User: The target is a DUF6140 family protein from Bacteroidales, possibly one domain of it: MALFKVSVIRSYRGPSVVIEPGMSVQVSQFQLIDPVCFNGGQSVQDAFMRIYGIDLKKAGLLNVAYLRSERIG

The starting binder is an antibody Fv: VH: QVQLVQSGAEVRKPGASTKVSCKASGYGVEYATFHWVRQAPGQGLEWMGIIDYRFDTTTYAQKLQGRVTMTRDTSTSTVYMELSSLRSEDTAVYYCARNNVEPPYPNDGFAYWGQGTLVTVSS VL: QSVLTQPSSVSGTPGQRVTISCSGSSSNIGVFLVNWYQQLPGTAPKLLIYGNSNRPSGVPDRFSGSKSGTSASLAISGLQSEDEADYYCAAVDISTASFVFGGGTKLTVL

This is the structural model for those sequences.
């Protein structure tokens, strides 16, 4: 298992969603692929929904234009 | 545009090693995961392993563990697959592939493929 | 034998709809997304469907994917002679900690 920190790197302000640099989540997974790409980014989507109440997929924000992953363990 | 260009065909004797290169260009190379996939004549696709370009970390198919090594060279944007102790059943076309990291829908599908490298193992 | 089971061949006539099945388990298709690849004779594979049902740019909408339980299906409507190829399903498999391909299905257009 690898632990990743996935951080917002670009602001977005939409009708129902706001994200800003400084927001982040931690996700773990057994594959070493970028969590934003692995399995449709589902772990990142679920973590942002749980922590911030934000549906990244619906807002079109689940991608590397807005998010940066770092392996932290 | 994303492009993967592989090294040329090789002929090797049993017991030797082969090292196939895959030079990458285009959007998102630094975020991509690269896979190696081989296909023996008349057979299906066989996944060999994964190298994460950014993290320089690898996972190999269990049947190849101990014989395969995948590396990358960030100065040339190239990934490598080395297979040692070659046998006749290692004769195959070897492909590199990578995922799409472009917005809005990055995913783990193998969106881009190299042209393939035929490696022939014969005595 | 592949952990993802596909029929070895399917056939159809131009204009028909055909389906290609991919049978897996709770260690792969049951929990992970399915991708599909098309391989024309003498060429590298091409990503046809990702994330169960999404088409990459340039793939016609007559190709569609779906997943139910531990099985996935690729449907090709309006079958054309250029669709004659090998088709592979693929998924992550947690029991082997790897990406796995189905055994492949040869589609013949009669």
């Amino acid at each position: 298992m690898a632990l990743f920190k996935v951080s917002v790197i670009r602001s977005y302000r939409g009708p129902s969603v706001v994200i800003e640099p400084g927001m982040s989540v931690q996700v773990s997974q057994f594959q070493l692929i970028d969590p934003v790409c692995f399995n449709g980014g589902q772990s990142v989507q679920d973590a942002f929904m749980r922590i911030y109440g934000i549906d990244l997929k619906k807002a079109g924000l689940l991608n590397v234009a807005y998010l940066r992953s770092e392996r932290i363990g | 545009q994303v492009q993967l260009v592989q090294s040329g065909a090789e002929v090797r004797k049993p017991g030797a090693s082969t090292k196939v290169s895959c030079k990458a260009s285009g959007y998102g190379v630094e975020y991509a995961t690269f896979h190696w996939v081989r296909q023996a004549p008349g057979q299906g696709l066989e996944w060999m392993g994964i190298i994460d370009y950014r993290f320089d970390t690898t996972t190999y198919a269990q049947k190849l563990q101990g014989r395969v090594t995948m590396t990358r060279d960030t100065s040339t944007s190239t990934v490598y697959m080395e297979l040692s102790s070659l046998r006749s059943e290692d004769t195959a076309v070897y492909y590199c592939a990578r995922n799409n990291v472009e917005p809005p829908y990055p995913n783990d599908g193998f969106a881009y493929w190299g042209q393939g490298t035929l490696v022939t193992v014969s005595s | 034998q592949s952990v993802l089971t596909q029929p070895s061949s399917v056939s159809g006539t131009p204009g028909q709809r055909v389906t290609i099945s991919c049978s897996g388990s709770s260690s792969n298709i049951g929990v992970f997304l399915v991708n599909w690849y098309q391989q024309l004779p003498g060429t590298a594979p091409k990503l046809l469907i990702y994330g169960n049902s999404n088409r990459p740019s340039g793939v016609p909408d007559r190709f569609s994917g779906s997943k139910s339980g531990t099985s996935a299906s690729l449907a090709i409507s309006g079958l054309q002679s250029e669709d004659e190829a090998d088709y592979y399903c693929a998924a992550v498999d947690i029991s082997t900690a790897s990406f796995v391909f189905g055994g492949g299905t040869k589609l013949t257009v009669l």

Where does it sit?

Expert: Mostly on the target's loops, around Phe30 to Asn39 and Asn63, and on strand residues including Phe4 and Arg68. Every structure and binding outcome here is computed rather than measured. Numbering is sequential along each chain. Binder residues carry VH or VL, and unlabelled residues are the target's.

User: The first change is VH p.Tyr53Ile, in CDR-H2, where the tyrosine has no stable contact with the target. Does it make a worse binder?

Expert: No, it is predicted to bind better, and becomes the working design. The isoleucine has no stable contact either, though VL Val92 gains packing against Phe38. Any benefit is presumably indirect.

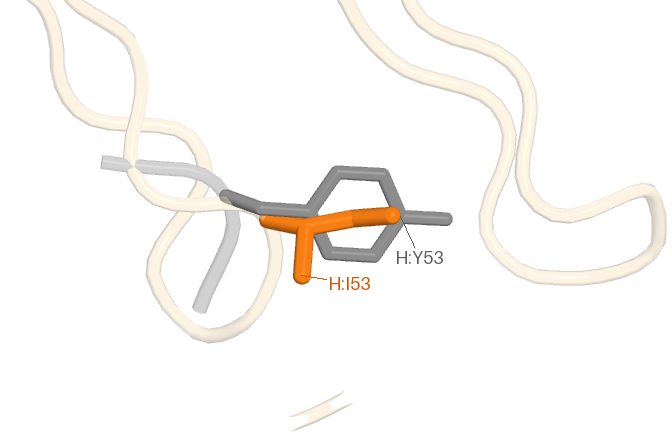
VH p.Tyr53Ile, old side chain gray and new orange; target residues, blue in close-ups, are too distant to appear here. In every panel, a dashed line is a polar contact in that particular model; the text goes by what most predictions agree on, which may be fewer bonds.

User: VH Thr33 in CDR-H1 rests against Ile33, and VH Asn107 in CDR-H3 grazes Cys37. Does VH p.Thr33Ser/p.Asn107His favour binding or disfavour it?

Expert: The prediction favours it, and both changes join the working design. Each new residue touches the target much as the old one does, so the contacts don't explain the gain, and neither change can take the credit alone.

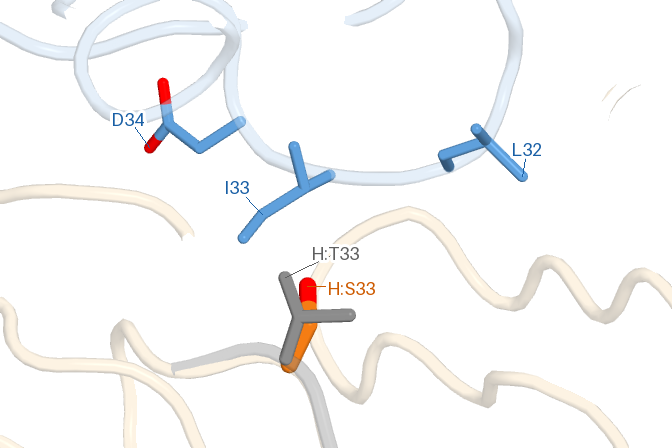
VH p.Thr33Ser beside target Leu32, Ile33 and Asp34.

User: VH p.Ser33Asp replaces that new serine against Ile33. Is its effect on affinity enhancing, neutral or detrimental?

Expert: Strongly detrimental, as modelled. The aspartate still meets Ile33 and adds a hydrogen bond to the Asp34 backbone, while VH Tyr105 loses Lys57. Placing a negative charge beside a hydrophobic residue and another aspartate probably costs more than the bond repays.

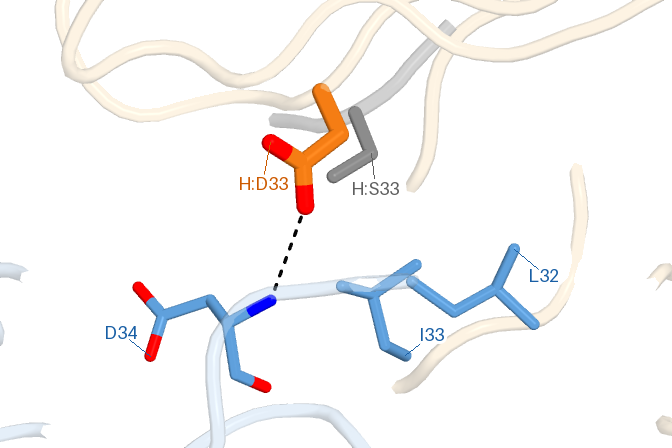
VH p.Ser33Asp with target Leu32, Ile33 and Asp34.

User: VH His107 only brushes Cys37. So if I introduce VH p.His107Tyr, does binding go down?

Expert: Yes, predicted binding drops. Tyrosine makes the same faint contact. VH Thr57 gains Leu32, but VH Ile50 and VH Thr59 lose it, and VH Asn99 loses Ile33. The larger ring may shift how the binder sits on that hydrophobic pair.

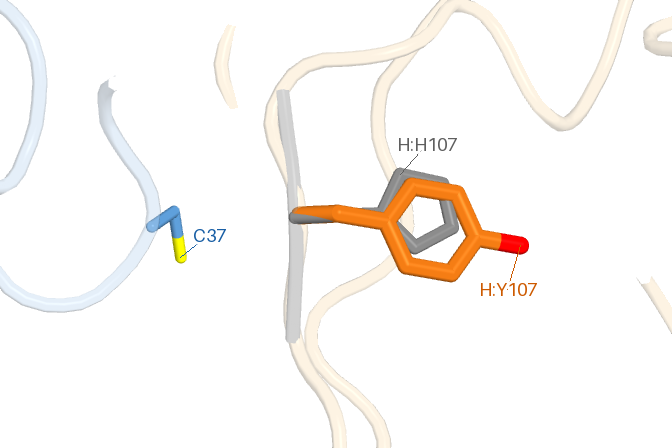
VH p.His107Tyr near target Cys37.

User: VH Pro106 in CDR-H3 lies against Cys37, Leu62 and Asn63. Does VH p.Pro106Leu enhance binding?

Expert: No, it is expected to reduce binding. Leucine keeps Cys37 and Asn63 but trades Leu62 for Val64, and VH Tyr105 comes off Lys57. Its bulk may keep this part of the loop from settling closely.

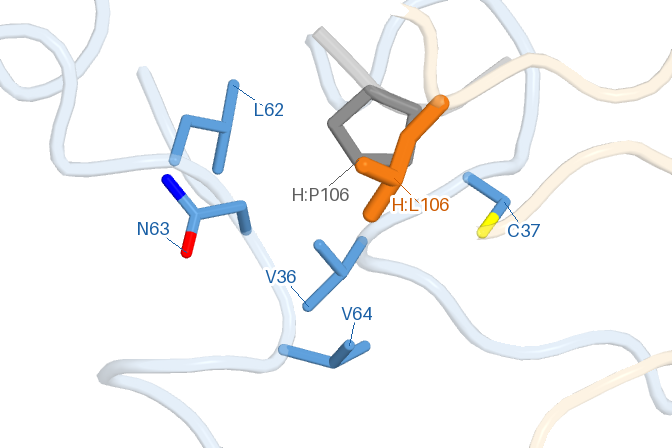
VH p.Pro106Leu among target Val36, Cys37, Leu62, Asn63 and Val64.

User: VL Val92 in CDR-L3 touches Phe30, Leu32 and Phe38. Is the binder worse than the working design after VL p.Val92Leu?

Expert: Yes, it is predicted to bind worse. Leucine holds both phenylalanines but loses Leu32, as do VH Ile50 and VH Thr59, and VH Asn99 loses Ile33. VH Thr57 picks up Leu32 and the VL Ala97 backbone bonds to Gln31, apparently without compensating. The longer side chain may crowd this hydrophobic cluster.

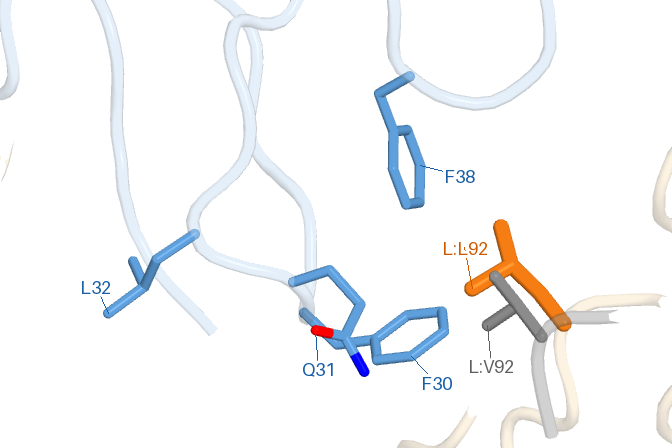
VL p.Val92Leu with target Phe30, Gln31, Leu32 and Phe38.

User: VH Asp108 in CDR-H3 pairs backbone to backbone with Cys37 and hydrogen-bonds to the Asn39 backbone. Does VH p.Asp108Gly favour binding or disfavour it?

Expert: It heavily disfavours binding in the prediction. No reliable bound arrangement emerges, so the new contacts are unknown. Glycine removes the carboxylate and adds flexibility, which could loosen the backbone pairing as well.

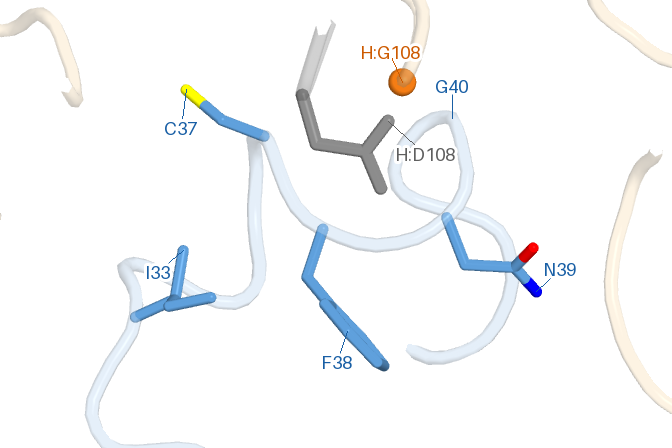
VH p.Asp108Gly with target Ile33 and Cys37 through Gly40.

User: VH Ser33 contacts Ile33, while VH Pro104 in CDR-H3 skims Leu62 and Asn63. How would you classify VH p.Ser33Thr/p.Pro104Trp: enhancing, neutral or detrimental?

Expert: Detrimental to computed affinity. Threonine keeps Ile33, and tryptophan spreads over Asn63, Ala65 and Tyr66. VH Phe55 gains Arg71 and VH Pro103 gains Ala65, but VH Tyr31 loses Val64, and VH Ile50 and VH Thr59 lose Leu32. The lost packing may matter more, though the blame can't be assigned to either change.

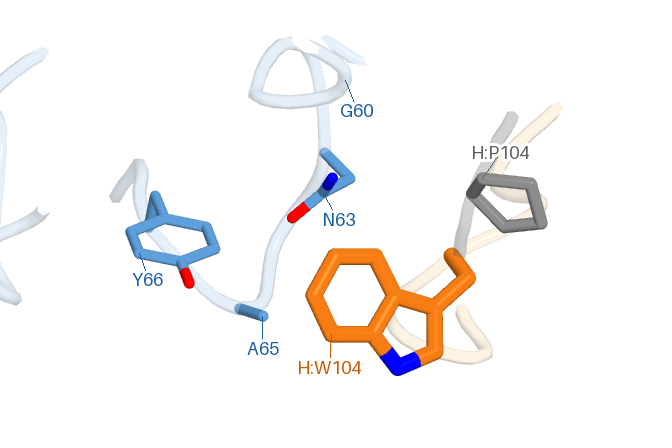
VH p.Pro104Trp beside target Gly60, Asn63, Ala65 and Tyr66.

User: VL Phe32 in CDR-L1 sits against Phe30, Phe38 and Asn39. If I introduce VL p.Phe32Leu, does binding go down?

Expert: No, predicted binding holds about steady, and the working design stays as it is. Leucine keeps Phe38 and Asn39 but not Phe30, while VH Thr57 gains packing on Gln31. The aromatic ring seems dispensable.

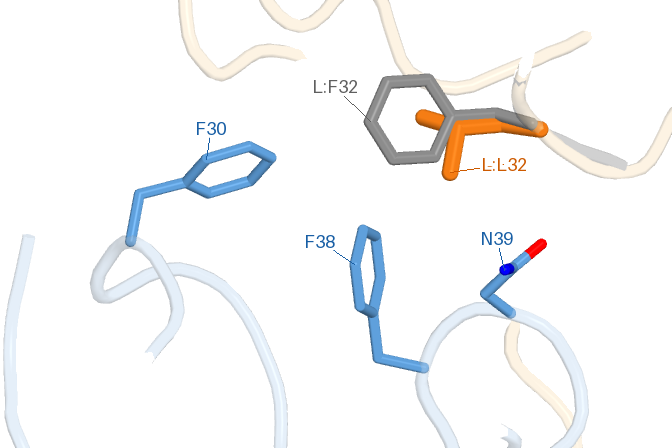
VL p.Phe32Leu with target Phe30, Phe38 and Asn39.

User: Does VL p.Phe32Ser, replacing the same ring against those same residues, enhance binding?

Expert: No, modelled binding is essentially unaltered, so the change isn't kept. Serine touches only Phe38. VH Trp47 gains Leu32, VH Tyr105 loses Lys57, and VH Asp108 loses its bond to Asn39. That a small polar residue does about as well suggests this side chain contributes little, despite its contacts.

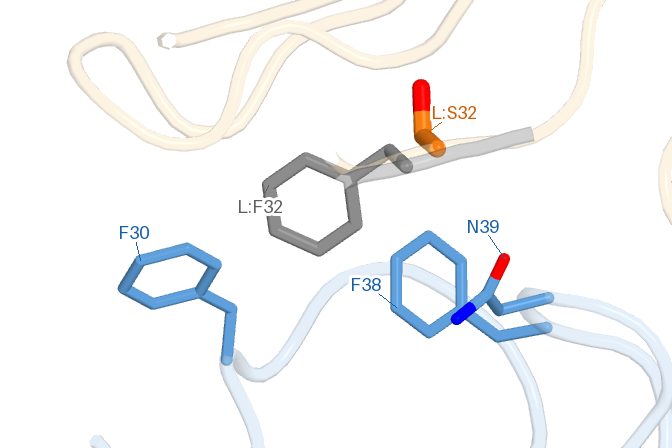
VL p.Phe32Ser with target Phe30, Phe38 and Asn39.

User: Back to VH Asp108, with its hydrogen bonds to Cys37 and Asn39. Is the binder worse after VH p.Asp108Met?

Expert: Yes, it is predicted to bind far worse. Methionine finds no lasting contact, VH Ser33 and VH Asn99 lose Ile33, and VH Tyr105 loses Lys57. Taken with the glycine design, this suggests the short, polar aspartate helps hold CDR-H3 against the target's backbone.

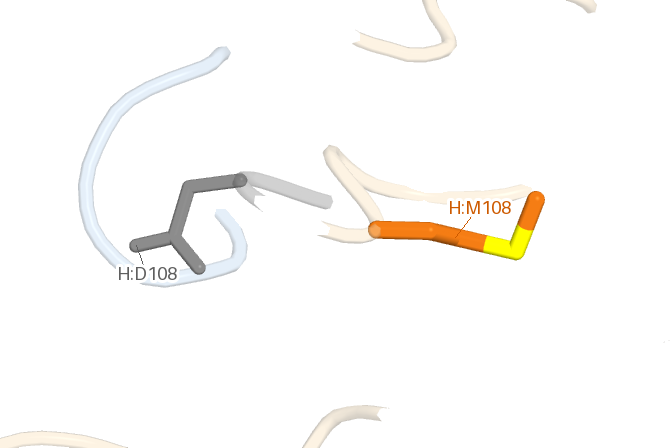
VH p.Asp108Met, with the old binder laid onto the new pose and no target residue near enough to draw.

User: VL Ala97 in CDR-L3 touches Phe30. Does VL p.Ala97Phe favour binding or disfavour it?

Expert: Neither, it seems from the prediction, so alanine stays. Phenylalanine also touches just Phe30, and VH Tyr105 loses Lys57. There appears to be room for a ring, but little to gain from one.

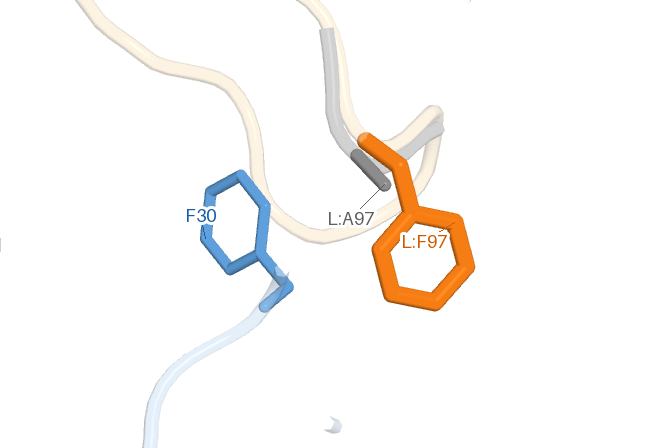
VL p.Ala97Phe beside target Phe30.

User: VH Phe55 in CDR-H2 lies against Phe4, Asp34 and Ser69, and VL Val31 in CDR-L1 grazes Asn39. Is VH p.Phe55Asn/VL p.Val31Ser enhancing, neutral or detrimental?

Expert: Detrimental to predicted affinity. Asparagine makes no stable contact, while serine still grazes Asn39. VH Trp47 gains Leu32 and VH Thr57 gains Gln31, but VH Tyr105 loses Lys57. Lost aromatic packing is the likelier cause, although this design doesn't isolate it.

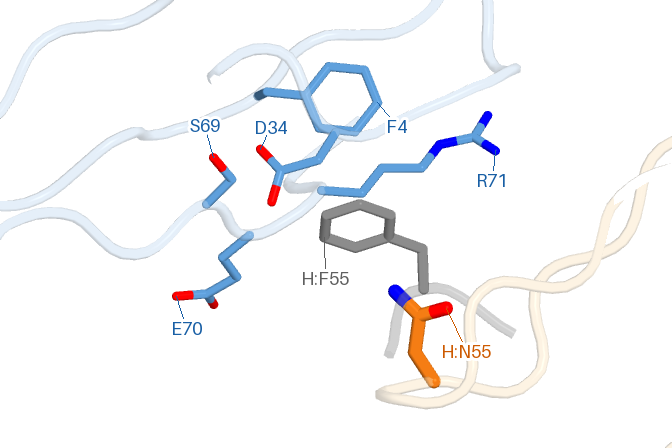
VH p.Phe55Asn with target Phe4, Asp34, Ser69, Glu70 and Arg71.

User: VH Asn99 in CDR-H3 rests on Ile33. So with VH p.Asn99Thr, does binding go down?

Expert: Yes, computed binding drops sharply. Threonine has no consistent contact with the target, and VH Tyr105 loses Lys57. Those losses seem modest for such a fall, so the asparagine may also support the loop's shape.

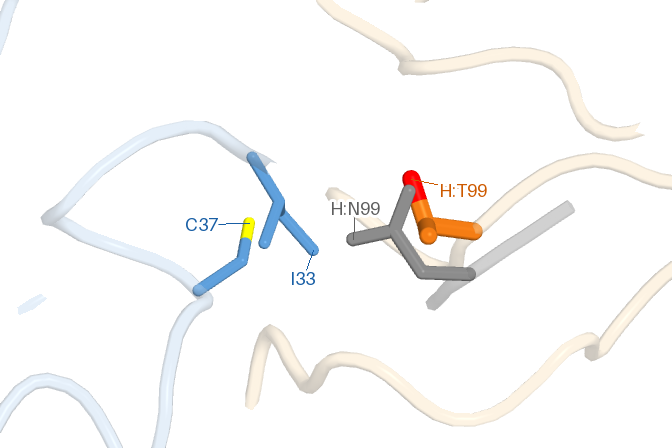
VH p.Asn99Thr near target Ile33 and Cys37.

User: In CDR-H2, VH Ile50 contacts Leu32 and Ile33, while VH Thr59 touches Leu32 and hydrogen-bonds to the Gln31 backbone. Does VH p.Ile50Asn/p.Thr59Asp enhance binding?

Expert: No, it reduces modelled binding. Asparagine only brushes Gln31 and Ile33, while aspartate touches Leu32 and bonds to its backbone. VH Thr57 gains Leu32, but VL Phe99 loses it and VH Asn99 loses Ile33. Together, the more polar residues probably cover this hydrophobic patch less well.

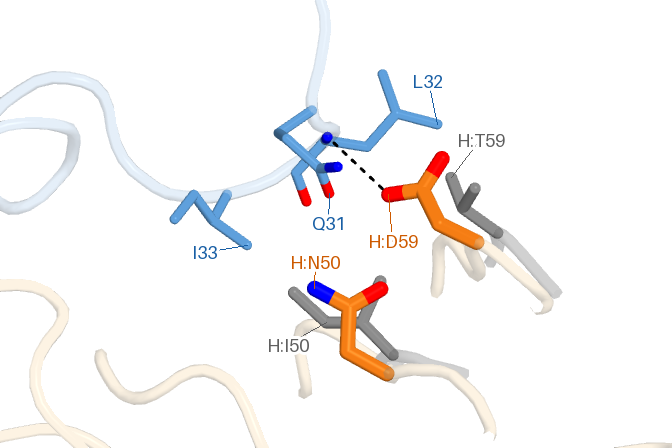
VH p.Ile50Asn/p.Thr59Asp with target Gln31, Leu32 and Ile33.

User: VH p.Ser33Val again replaces the serine against Ile33. Is that a worse binder than the working design?

Expert: Yes, it is expected to bind worse. Valine keeps Ile33, VH Arg54 bonds to the Ser69 backbone, and VH Phe55 trades Ser69 for Arg71. VH Tyr31 loses Val64 and VH Thr59 loses Leu32. Alongside the aspartate result, this suggests a position suited to something very small and uncharged.

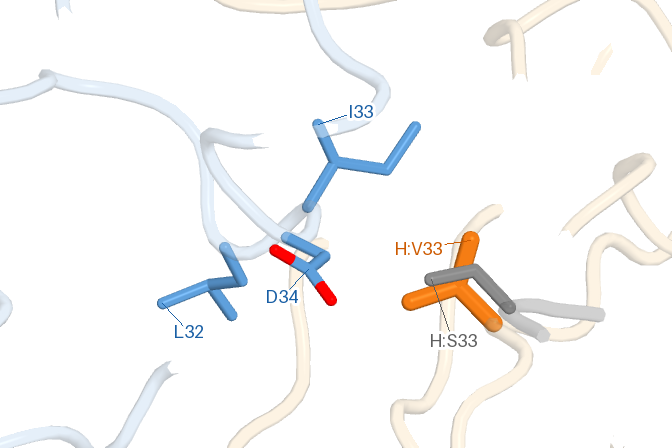
VH p.Ser33Val beside target Leu32, Ile33 and Asp34.

User: VH p.Phe55Lys replaces the ring against Phe4, Asp34 and Ser69. Does it favour binding or disfavour it?

Expert: Disfavours it, by the prediction. Lysine only skims Asp34 and Ser69. VH Trp47 gains Leu32, but VH Arg54 loses its salt bridge to Asp34 and VH Tyr105 loses Lys57. As with asparagine, a polar side chain seems a poor substitute for the ring, even with acidic target residues nearby.

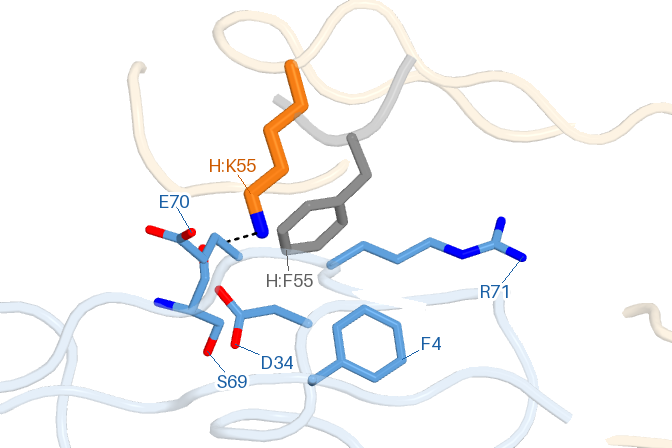
VH p.Phe55Lys with target Phe4, Asp34, Ser69, Glu70 and Arg71.

User: VH p.Pro106Ala replaces the proline against Cys37, Leu62 and Asn63. Enhancing, neutral or detrimental?

Expert: Enhancing, as computed, and it joins the working design. Alanine nestles against Val36, Cys37 and Asn63 and forms a backbone-to-backbone hydrogen bond with Leu62. VH Val101 pairs likewise with Val64, the VH Pro104 backbone bonds to Asn63, and VH Pro103 reaches Ala65. Replacing proline frees a backbone NH, but leucine does that too, so alanine's small size probably lets the loop come close enough to use it.

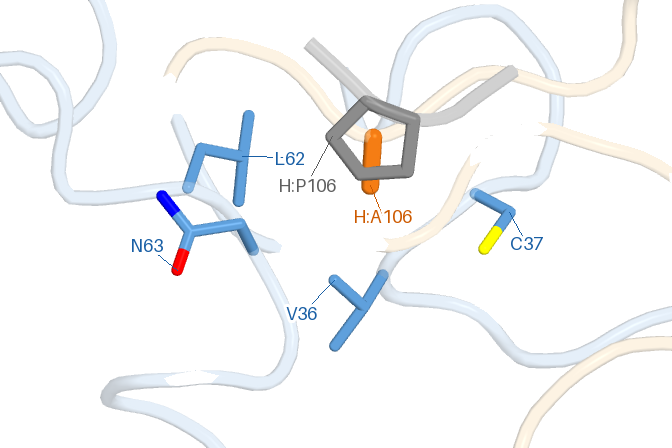
VH p.Pro106Ala among target Val36, Cys37, Leu62 and Asn63.

User: Which design is best overall?

Expert: The one carrying VH p.Thr33Ser/p.Tyr53Ile/p.Pro106Ala/p.Asn107His. It is predicted to bind far better than the starting design, with a confidently modelled interface. Its sequence is: VH: QVQLVQSGAEVRKPGASTKVSCKASGYGVEYASFHWVRQAPGQGLEWMGIIDIRFDTTTYAQKLQGRVTMTRDTSTSTVYMELSSLRSEDTAVYYCARNNVEPPYAHDGFAYWGQGTLVTVSS VL: QSVLTQPSSVSGTPGQRVTISCSGSSSNIGVFLVNWYQQLPGTAPKLLIYGNSNRPSGVPDRFSGSKSGTSASLAISGLQSEDEADYYCAAVDISTASFVFGGGTKLTVL

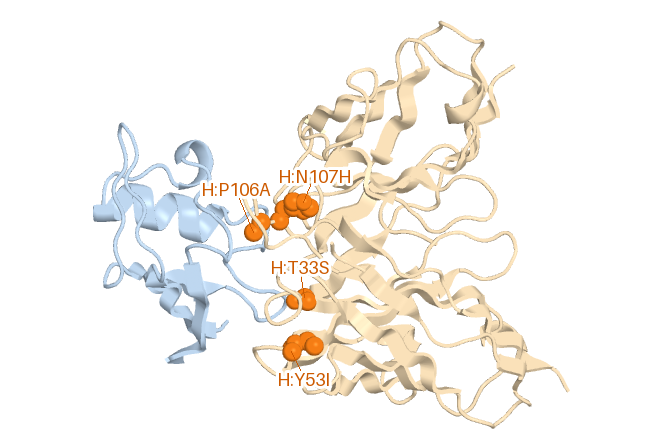
The whole final complex, target pale blue and binder pale orange, with side chains that differ from the start as orange spheres.

User: What does this target want from a binder?

Expert: The predictions favour a CDR-H3 that hydrogen-bonds to the target's loop backbones: VH Asp108 at Cys37 and Asn39, a small VH Ala106 at Leu62, and VH Val101 at Val64. They also favour close cover of the hydrophobic Phe30, Leu32, Ile33 and Phe38, with nonpolar VH Ile50, compact VL Val92, and VH Asn99 and a small, neutral VH Ser33 against Ile33. An aromatic VH Phe55 suits the surface around Phe4. Nearby, VH Arg54 forms a salt bridge with Asp34 and VH Tyr31 bonds to Arg68, though no change tests either directly.

VL Phe32 and VL Ala97 appear tolerant of substitution. The predictions argue most strongly against replacing VH Asp108 or VH Asn99, or putting a negative charge at VH position 33. They also discourage extra bulk at VH positions 106 and 107 or VL position 92, and new contacts that come at the cost of existing packing around Leu32 and Ile33.